# Nanobody variants against a bacterial cupin type-2 domain-containing protein

Target, a cupin type-2 domain-containing protein from bacteria: MEVKNIETELKNAPIDKGASIKIAKLTGDDALSIFAAEVAPHSRLNPHYHTSGIETYQVYRGTGLMRIGRPDGETAVWTDELHVKTGDCFSIPEGSVHQIVNESDAPLMVIFSCPAAHLGNDRFFVKD

Starting nanobody, numbered sequentially along the chain: QVQLQESGGGLVQPGGSLRLSCAASGSIADIAQLGWYRQPPGKQREWVATINSGGRTLYADSVKGRFAISRDNAKNTVYLQMNDLKPEDTAVYYCNARDLMDDSWGQGTQVTVSS

Backbone model:
Amino acid sequence: MEVKNIETELKNAPIDKGASIKIAKLTGDDALSIFAAEVAPHSRLNPHYHTSGIETYQVYRGTGLMRIGRPDGETAVWTDELHVKTGDCFSIPEGSVHQIVNESDAPLMVIFSCPAAHLGNDRFFVKD
Amino acid sequence: QVQLQESGGGLVQPGGSLRLSCAASGSIADIAQLGWYRQPPGKQREWVATINSGGRTLYADSVKGRFAISRDNAKNTVYLQMNDLKPEDTAVYYCNARDLMDDSWGQGTQVTVSS
């Protein structure tokens, strides 16, 4: 088992052209993996959902907004908003559309856990 | 953002078939989700089909059983096979590529289903 440090892995994580997010796998296997993510200031991810498995979040640093809804074709029906800050923990049920938003002037860093497939073949995007 | 270009549209009779292609400017293997949308005359753009990075597909109810989305990563191309076409399928068809940050669209190709 390799030991990985959250801040080291985020610092070294590749950034896509124009991308405002860094994601690094920390540990785990196909059934349960743990990732770190850093969302740049004034940035938002495209909303998406997974058909199987829970996704848990821990806010490592910063503040943010998690929008939660259900898919409706190409869009979401938004049902909830969670205003979160450093130390907060919450879960996204399977089937729920979710979108992380950083409206602040500082990076938002989260730790999330899920089946590995949530970053691959069990991920479906809807229009923001 | 990836560049997308649709082709294969045209005029077809009801009951006919047509295959649309969407060529990407780079590898589609890295693209999380590819899809087809359409805009019928005078209406809003609507979702038709999705294929994700794992090859899983979703379809709008109006096209299930008649349309099939596929991807050929070696050719960096997404396809929409449209069978048993109906006048209601008349639209401009758009290819879409989507991931965590990007949302890219092609310019569209016209499909007209008419006697």
């Amino acid at each position: 088992m390799e030991v990985k440090n959250i801040e080291t892995e985020l610092k070294n994580a590749p950034i896509d052209k124009g991308a405002s997010i860094k994601i690094a796998k920390l540990t785990g296997d196909d059934a349960l993996s743990i990732f770190a993510a850093e969302v740049a200031p004034h940035s938002r991810l495209n909303p998406h959902y997974h058909t199987s498995g829970i996704e848990t979040y821990q806010v490592y640093r910063g503040t943010g907004l998690m929008r939660i809804g259900r898919p409706d074709g190409e869009t979401a029906v938004w049902t909830d908003e969670l205003h979160v800050k450093t130390g907060d923990c919450f879960s996204i049920p399977e089937g729920s559309v979710h979108q992380i938003v950083n409206e602040s002037d500082a990076p938002l860093m989260v730790i999330f856990s899920c089946p590995a497939a949530h970053l691959g073949n069990d991920r479906f995007f809807v229009k923001d | 953002q990836v560049q997308l270009q649709e082709s294969g549209g045209g005029l077809v009779q009801p009951g006919g078939s047509l295959r649309l292609s969407c060529a990407a400017s780079g590898s589609i293997a890295d693209i999380a989700q590819l899809g087809w949308y359409r805009q019928p005359p005078g209406k809003q753009r609507e979702w038709v089909a999705t294929i994700n990075s794992g090859g899983r597909t979703l379809y709008a109810d109006s096209v299930k059983g008649r349309f099939a989305i596929s991807r050929d990563n070696a050719k960096n191309t997404v396809y929409l096979q449209m069978n048993d076409l109906k006048p209601e399928d008349t639209a401009v068809y758009y290819c879409n590529a989507r991931d965590l940050m990007d949302d890219s669209w092609g310019q569209g190709t016209q499909v007209t289903v008419s006697s």

All structures and outcomes here came from computational prediction, and no affinity was measured.

## 1. Q to W at position 33

Replacing Q with W at position 33, in CDR1, was predicted to destabilize the complex severely. Binder Q33 had packed against target F124 and F125 and formed a hydrogen bond to the F125 backbone. With W33, the model could not place the nanobody reliably. A bulky, rigid indole probably could not reproduce the hydrogen bond of the slender amide, and the starting design was kept.

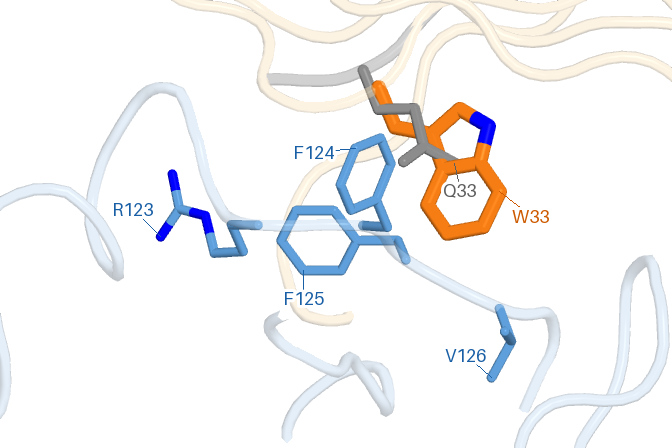
Q to W at position 33, laid onto the earlier pose near target R123, F124, F125 and V126, with the old side chain gray, the new one orange and target residues blue. Throughout, dashed lines are the polar contacts of just the one model drawn; a bond that most other predictions lack is treated as absent in the text.

## 2. D to S at position 99 and L to W at position 100

Two CDR3 replacements, D to S at position 99 and L to W at position 100, together outperformed the starting design in silico. Binder position 99 made the same backbone hydrogen bond to target N46 before and after. Binder L100 had packed against target L45 and F125, with its own backbone bonded to that of N46. W100 preserved all of this and also reached target I23, H48 and R123.

The broad indole appeared to fill a partly hydrophobic site more completely than leucine, although this variant could not separate the two replacements. Both were carried forward in the best design so far.

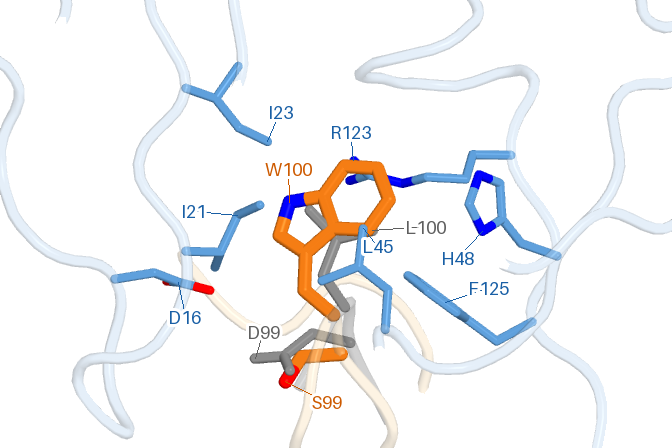
L to W at position 100 and D to S at position 99, with target I23, L45, H48, R123 and F125 among the residues drawn.

## 3. M to F at position 101

The variant with M to F at position 101, in CDR3, underperformed the best design so far in silico. Binder M101 and F101 both lay against target S20, I21, R44 and L45, so the contacts did not explain the loss. A flexible methionine may have followed this surface more closely than a flat ring could. M101 stayed.

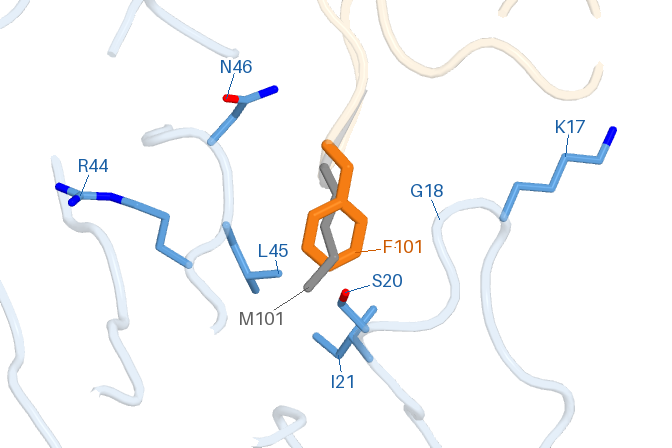
M to F at position 101, beside target S20, I21, R44 and L45.

## 4. R to M at position 98

Changing R to M at position 98, also in CDR3, was predicted to stabilize the complex. Binder R98 had packed against target F125, V126 and K127, whereas M98 packed against N46, F125 and K127. Target K127 also gained packing from binder Y37 and D103 and a hydrogen bond from binder N96. Elsewhere, binder N52 stopped packing on target N121.

Arginine had put a positive charge beside a lysine. Methionine offered a long side chain without that charge, which plausibly let target K127 settle against the nanobody. This variant became the best design so far.

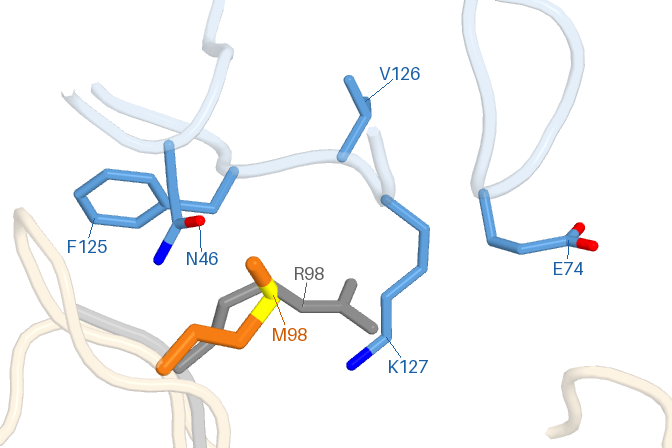
R to M at position 98, with target N46, E74, F125, V126 and K127.

## 5. D to T at position 102

Predicted stability was essentially unchanged by D to T at position 102 in CDR3. Both binder residues formed a hydrogen bond to target N46 through their backbone. That bond did not require a carboxylate, which probably explained the tolerance. D102 was retained.

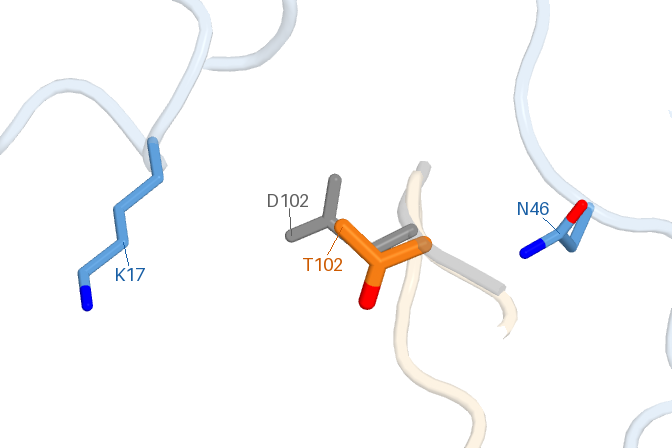
D to T at position 102, near target K17 and N46.

## 6. L to S at position 58

With L to S at position 58, in CDR2, the variant performed on a par with the best design so far in silico. Binder L58 had packed against target F124, while the shorter S58 had no consistent partner. Binder M98 picked up contact with target V126, and binder W100 with target D16. Either the leucine contact was dispensable or these gains offset its loss. The replacement was not adopted.

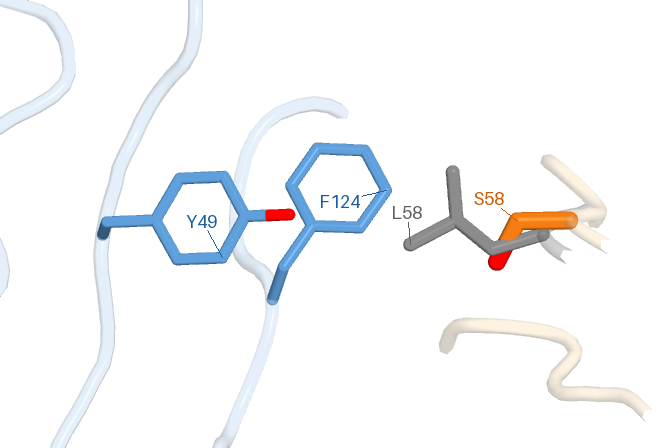
L to S at position 58, near target Y49 and F124.

## 7. A to L at position 32

The CDR1 replacement A to L at position 32 outperformed the best design so far in silico. Binder A32 had reached only target F125, but L32 packed against R123 as well. Binder S53 also gained a hydrogen bond to target R123.

Leucine could lie along the nonpolar stem of an arginine while still meeting the phenyl ring, and it may have steadied target R123 for the new hydrogen bond. L32 joined M98, S99 and W100 in the best design so far.

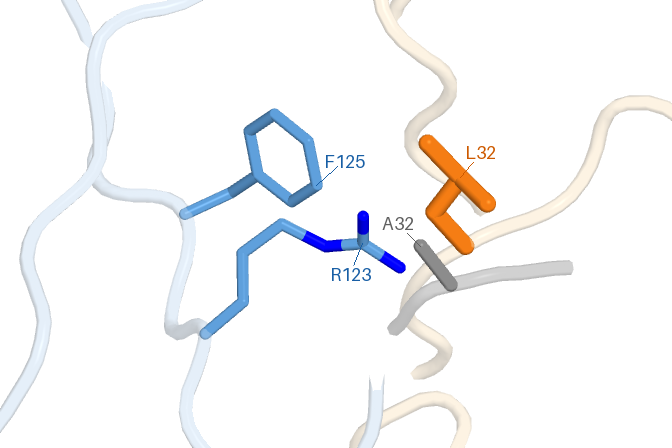
A to L at position 32, beside target R123 and F125.

## 8. L to A at position 32 and R to S at position 56

Combining L to A at position 32 in CDR1 with R to S at position 56 in CDR2 was predicted to destabilize the complex. Binder A32 kept target F125 but gave up R123. Binder S56 preserved the hydrogen bond to the target N121 backbone and the packing on F124, but lacked the arginine's packing on N121 and its salt bridge with D122. Binder N52 regained packing on target N121, and binder M101 lost target R44.

Alanine at position 32 had already fared worse than leucine, so the cost of removing the salt bridge could not be judged separately. Neither replacement was kept.

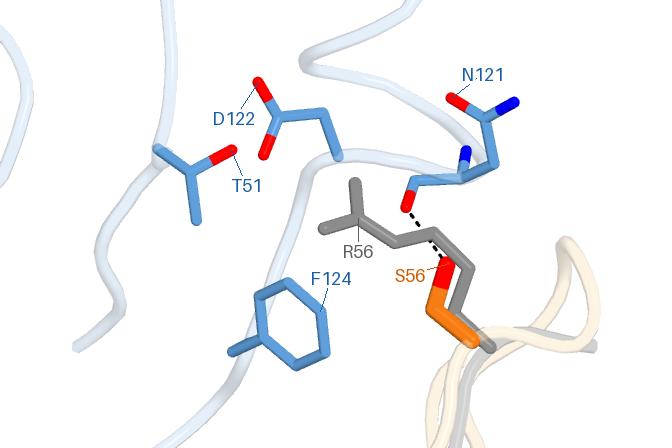
R to S at position 56, with target T51, N121, D122 and F124.

## 9. D to L at position 30 and L to Y at position 32

A pair of CDR1 replacements, D to L at position 30 and L to Y at position 32, left predicted stability about where it was. Binder D30 had sat near the like charge of target D16, while L30 only grazed target R123. Binder Y32 made no lasting contact, giving up the leucine's packing on target R123 and F125.

Relief of charge repulsion may have balanced the lost packing, but neither replacement was tested alone. D30 and L32 remained.

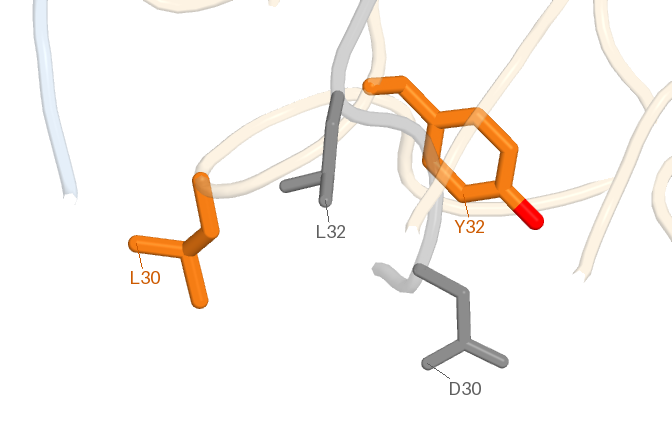
D to L at position 30 and L to Y at position 32, with the old binder laid onto the new pose and no target residue close enough to draw.

## 10. G to K at position 54 and S to D at position 99

The variant carrying G to K at position 54 in CDR2 and S to D at position 99 in CDR3 underperformed in silico. Binder K54 packed against target G120 and N121, which glycine had only brushed, and D99 kept the backbone hydrogen bond to target N46. However, binder N52 lost its hydrogen bond to the target R123 backbone and its packing on F124. Binder S53 also lost its bond to the target G120 backbone.

The lysine may have displaced its CDR2 neighbours, though the restored charge at position 99 could also have contributed. Both replacements were dropped.

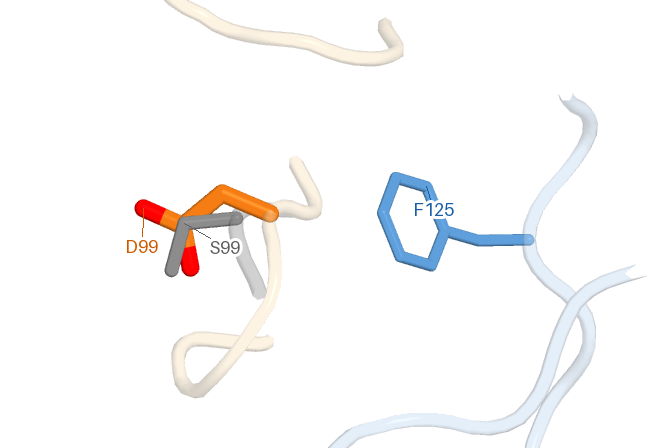
S to D at position 99, with target F125.

## 11. Q to L at position 33

A large destabilization was predicted for Q to L at position 33 in CDR1. Binder Q33 had packed on target F125 and bonded to its backbone, and the L33 variant yielded no dependable binding arrangement. Leucine is close to glutamine in size but has no polar group. Taken with the tryptophan result, this suggested that the amide's hydrogen bond mattered more than hydrophobic bulk. Q33 was kept.

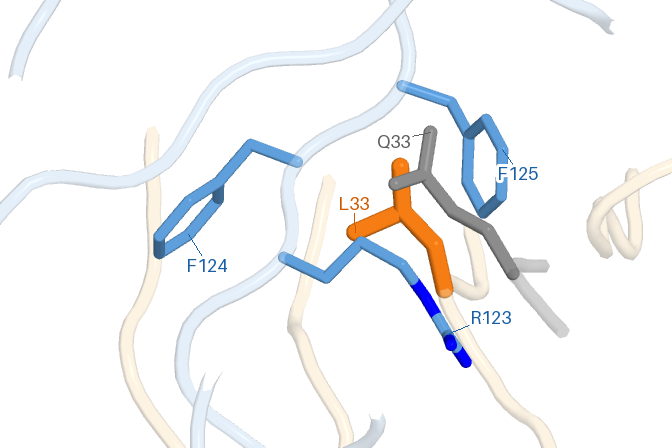
Q to L at position 33, beside target R123, F124 and F125.

## 12. S to I at position 99

Replacing S with I at position 99, in CDR3, made little difference in silico. The backbone hydrogen bond to target N46 persisted, as it had with aspartate. Binder Q33 and T50 gained hydrogen bonds to target E74, and binder W47 packed on target G73. Meanwhile, binder S53 lost its bonds to target G120 and R123, and binder R56 its bond to the target N121 backbone. These shifts may have cancelled out, and S99 stayed.

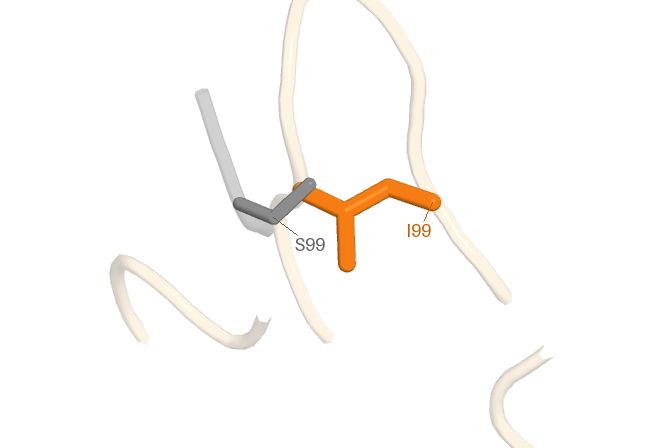
S to I at position 99, with the old binder laid onto the new pose and no target residue within drawing range.

## 13. S to D at position 53

The CDR2 replacement S to D at position 53 neither stabilized nor destabilized the modelled complex appreciably. Binder S53 had formed hydrogen bonds to the target G120 backbone and to R123. D53 exchanged these for a salt bridge with R123. A carboxylate suits arginine but cannot donate to a backbone carbonyl as a hydroxyl can, so the trade was probably even. S53 was retained.

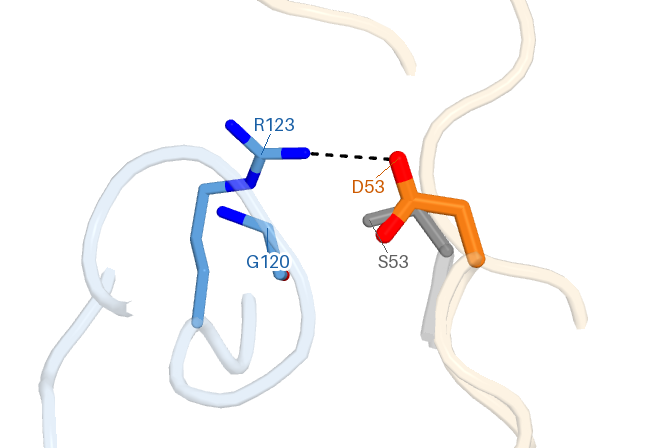
S to D at position 53, with target G120 and R123.

## 14. N to D at position 52 and D to P at position 103

Together, N to D at position 52 in CDR2 and D to P at position 103 in CDR3 underperformed by a wide margin in silico. Binder N52 had bonded to the backbone of target N121 and R123 and packed on F124. Binder D103 had packed against target K127 and formed a salt bridge with it. No trustworthy complex emerged for the variant.

Aspartate lacks the hydrogen-bond donor of asparagine, while proline removes a charge and constrains the backbone. Either could have been responsible, and neither was carried forward.

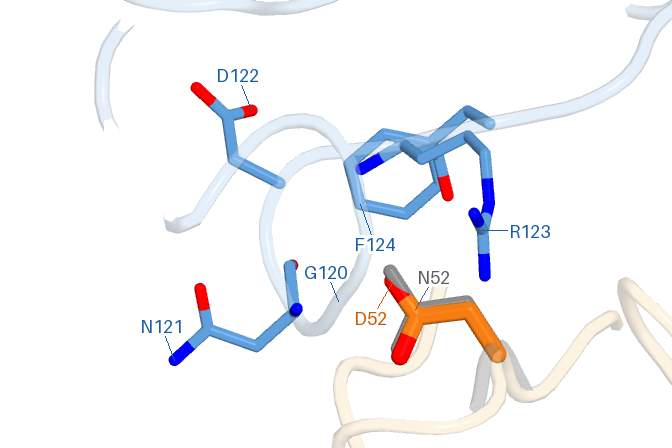
N to D at position 52, laid onto the earlier pose beside target G120, N121, D122, R123 and F124.

## 15. S to G at position 27

For S to G at position 27, in CDR1, the prediction was effectively a tie with the best design so far. Neither binder residue held a persistent contact with the target, which likely explained the indifference. Binder M101 lost its packing on target R44 without evident cost. S27 remained.

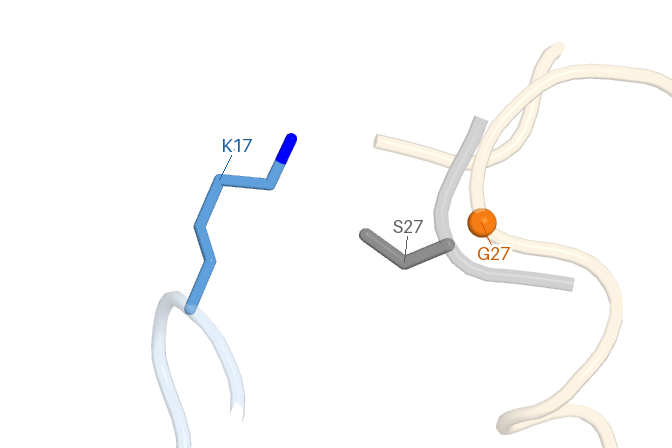
S to G at position 27, near target K17.

## 16. L to D at position 58

Changing L to D at position 58, in CDR2, was predicted to destabilize the complex. Binder D58 lost the leucine's packing on target F124 and only skimmed target Y49. Binder N52 also shifted its packing from target F124 to N121.

Serine had given up the same leucine contact without penalty, so that loss alone was an unlikely cause. More plausibly, an unpaired negative charge was unwelcome beside these aromatic residues. L58 was kept.

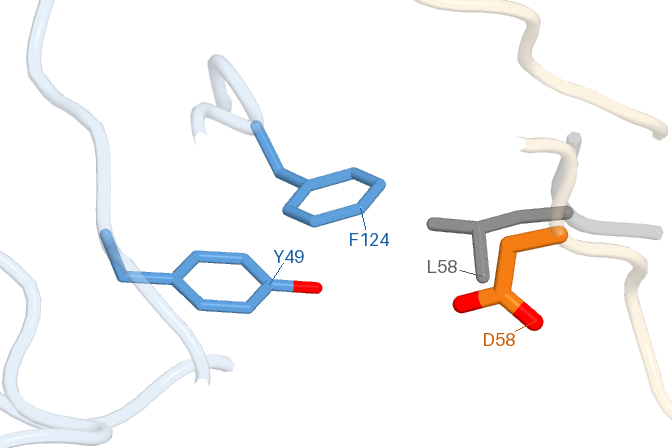
L to D at position 58, near target Y49 and F124.

## 17. W to D at position 100

The CDR3 variant with W to D at position 100 underperformed the best design so far in silico. Binder W100 had packed against target I21, I23, L45, H48, L119, R123 and F125. D100 kept only the L45 packing and the backbone hydrogen bond with target N46, while adding a salt bridge with R123. Binder S53 lost its bond to target R123, and binder D103 its packing on target K127.

The salt bridge apparently could not repay the loss of so much nonpolar contact. This supported a preference for a large hydrophobic side chain, and W100 stayed.

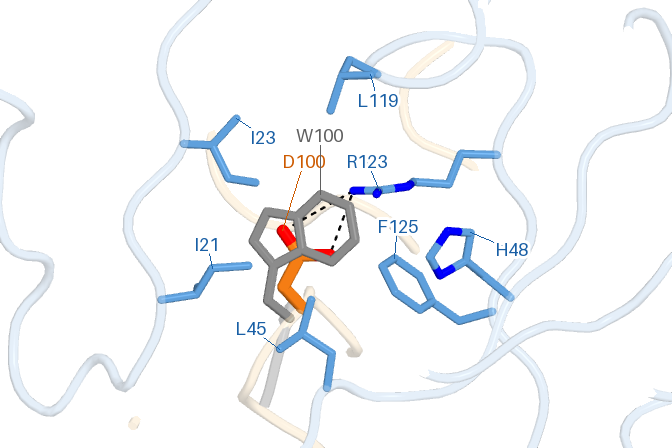
W to D at position 100, among target I21, I23, L45, H48, L119, R123 and F125.

## 18. A to D at position 29

No clear change in predicted stability followed A to D at position 29 in CDR1. Neither binder residue engaged the target consistently, so the added charge probably stayed in solvent. The replacement was not adopted.

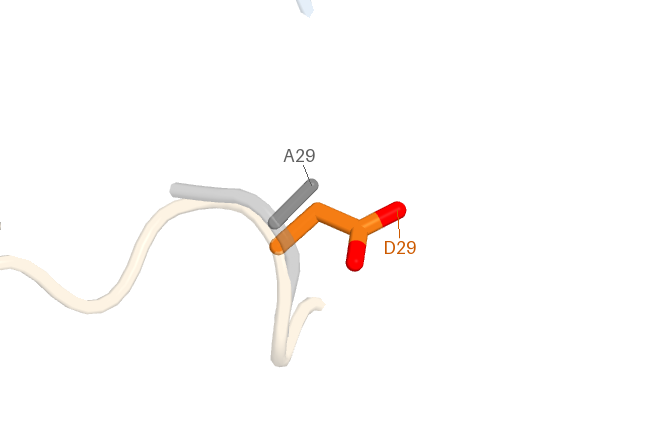
A to D at position 29, with no target residue near enough to be shown.

## The final design and what the predictions favored

The best design overall was the variant from trial 7. It carried A to L at position 32, R to M at position 98, D to S at position 99 and L to W at position 100. It far outperformed the starting nanobody in silico, and its interface was predicted with confidence.

Final nanobody: QVQLQESGGGLVQPGGSLRLSCAASGSIADILQLGWYRQPPGKQREWVATINSGGRTLYADSVKGRFAISRDNAKNTVYLQMNDLKPEDTAVYYCNAMSWMDDSWGQGTQVTVSS

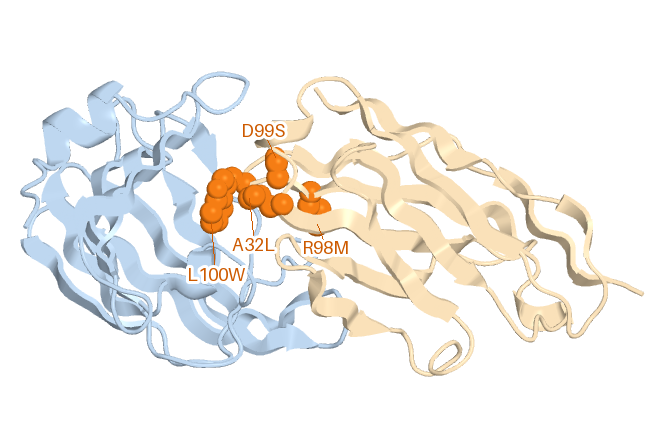
The whole final complex, with the target pale blue, the binder pale orange and the side chains that differ from the start as orange spheres.

The predictions favored a binder that combined nonpolar packing with hydrogen bonds to the target's loop from G120 to K127. In CDR3, they favored a large aromatic residue at position 100, between target I23, L45, H48 and F125, and methionine over phenylalanine at position 101. Position 98 did better with uncharged methionine, leaving target K127 to binder Y37, N96 and D103. Positions 99 and 102 held target N46 through their backbones and tolerated the single replacements tried.

In CDR1, the models favored leucine at position 32, against target R123 and F125, and above all glutamine at position 33, bonded to the F125 backbone. In CDR2, binder N52, S53 and R56 supplied polar contacts to the same loop, although the individual importance of N52 and R56 was not isolated. Binder positions 27 and 29 offered no gain.

The predictions argued against hydrophobic replacements of binder Q33, a positive charge at position 98, aspartate at positions 58 or 100, and the pairing of D52 with P103.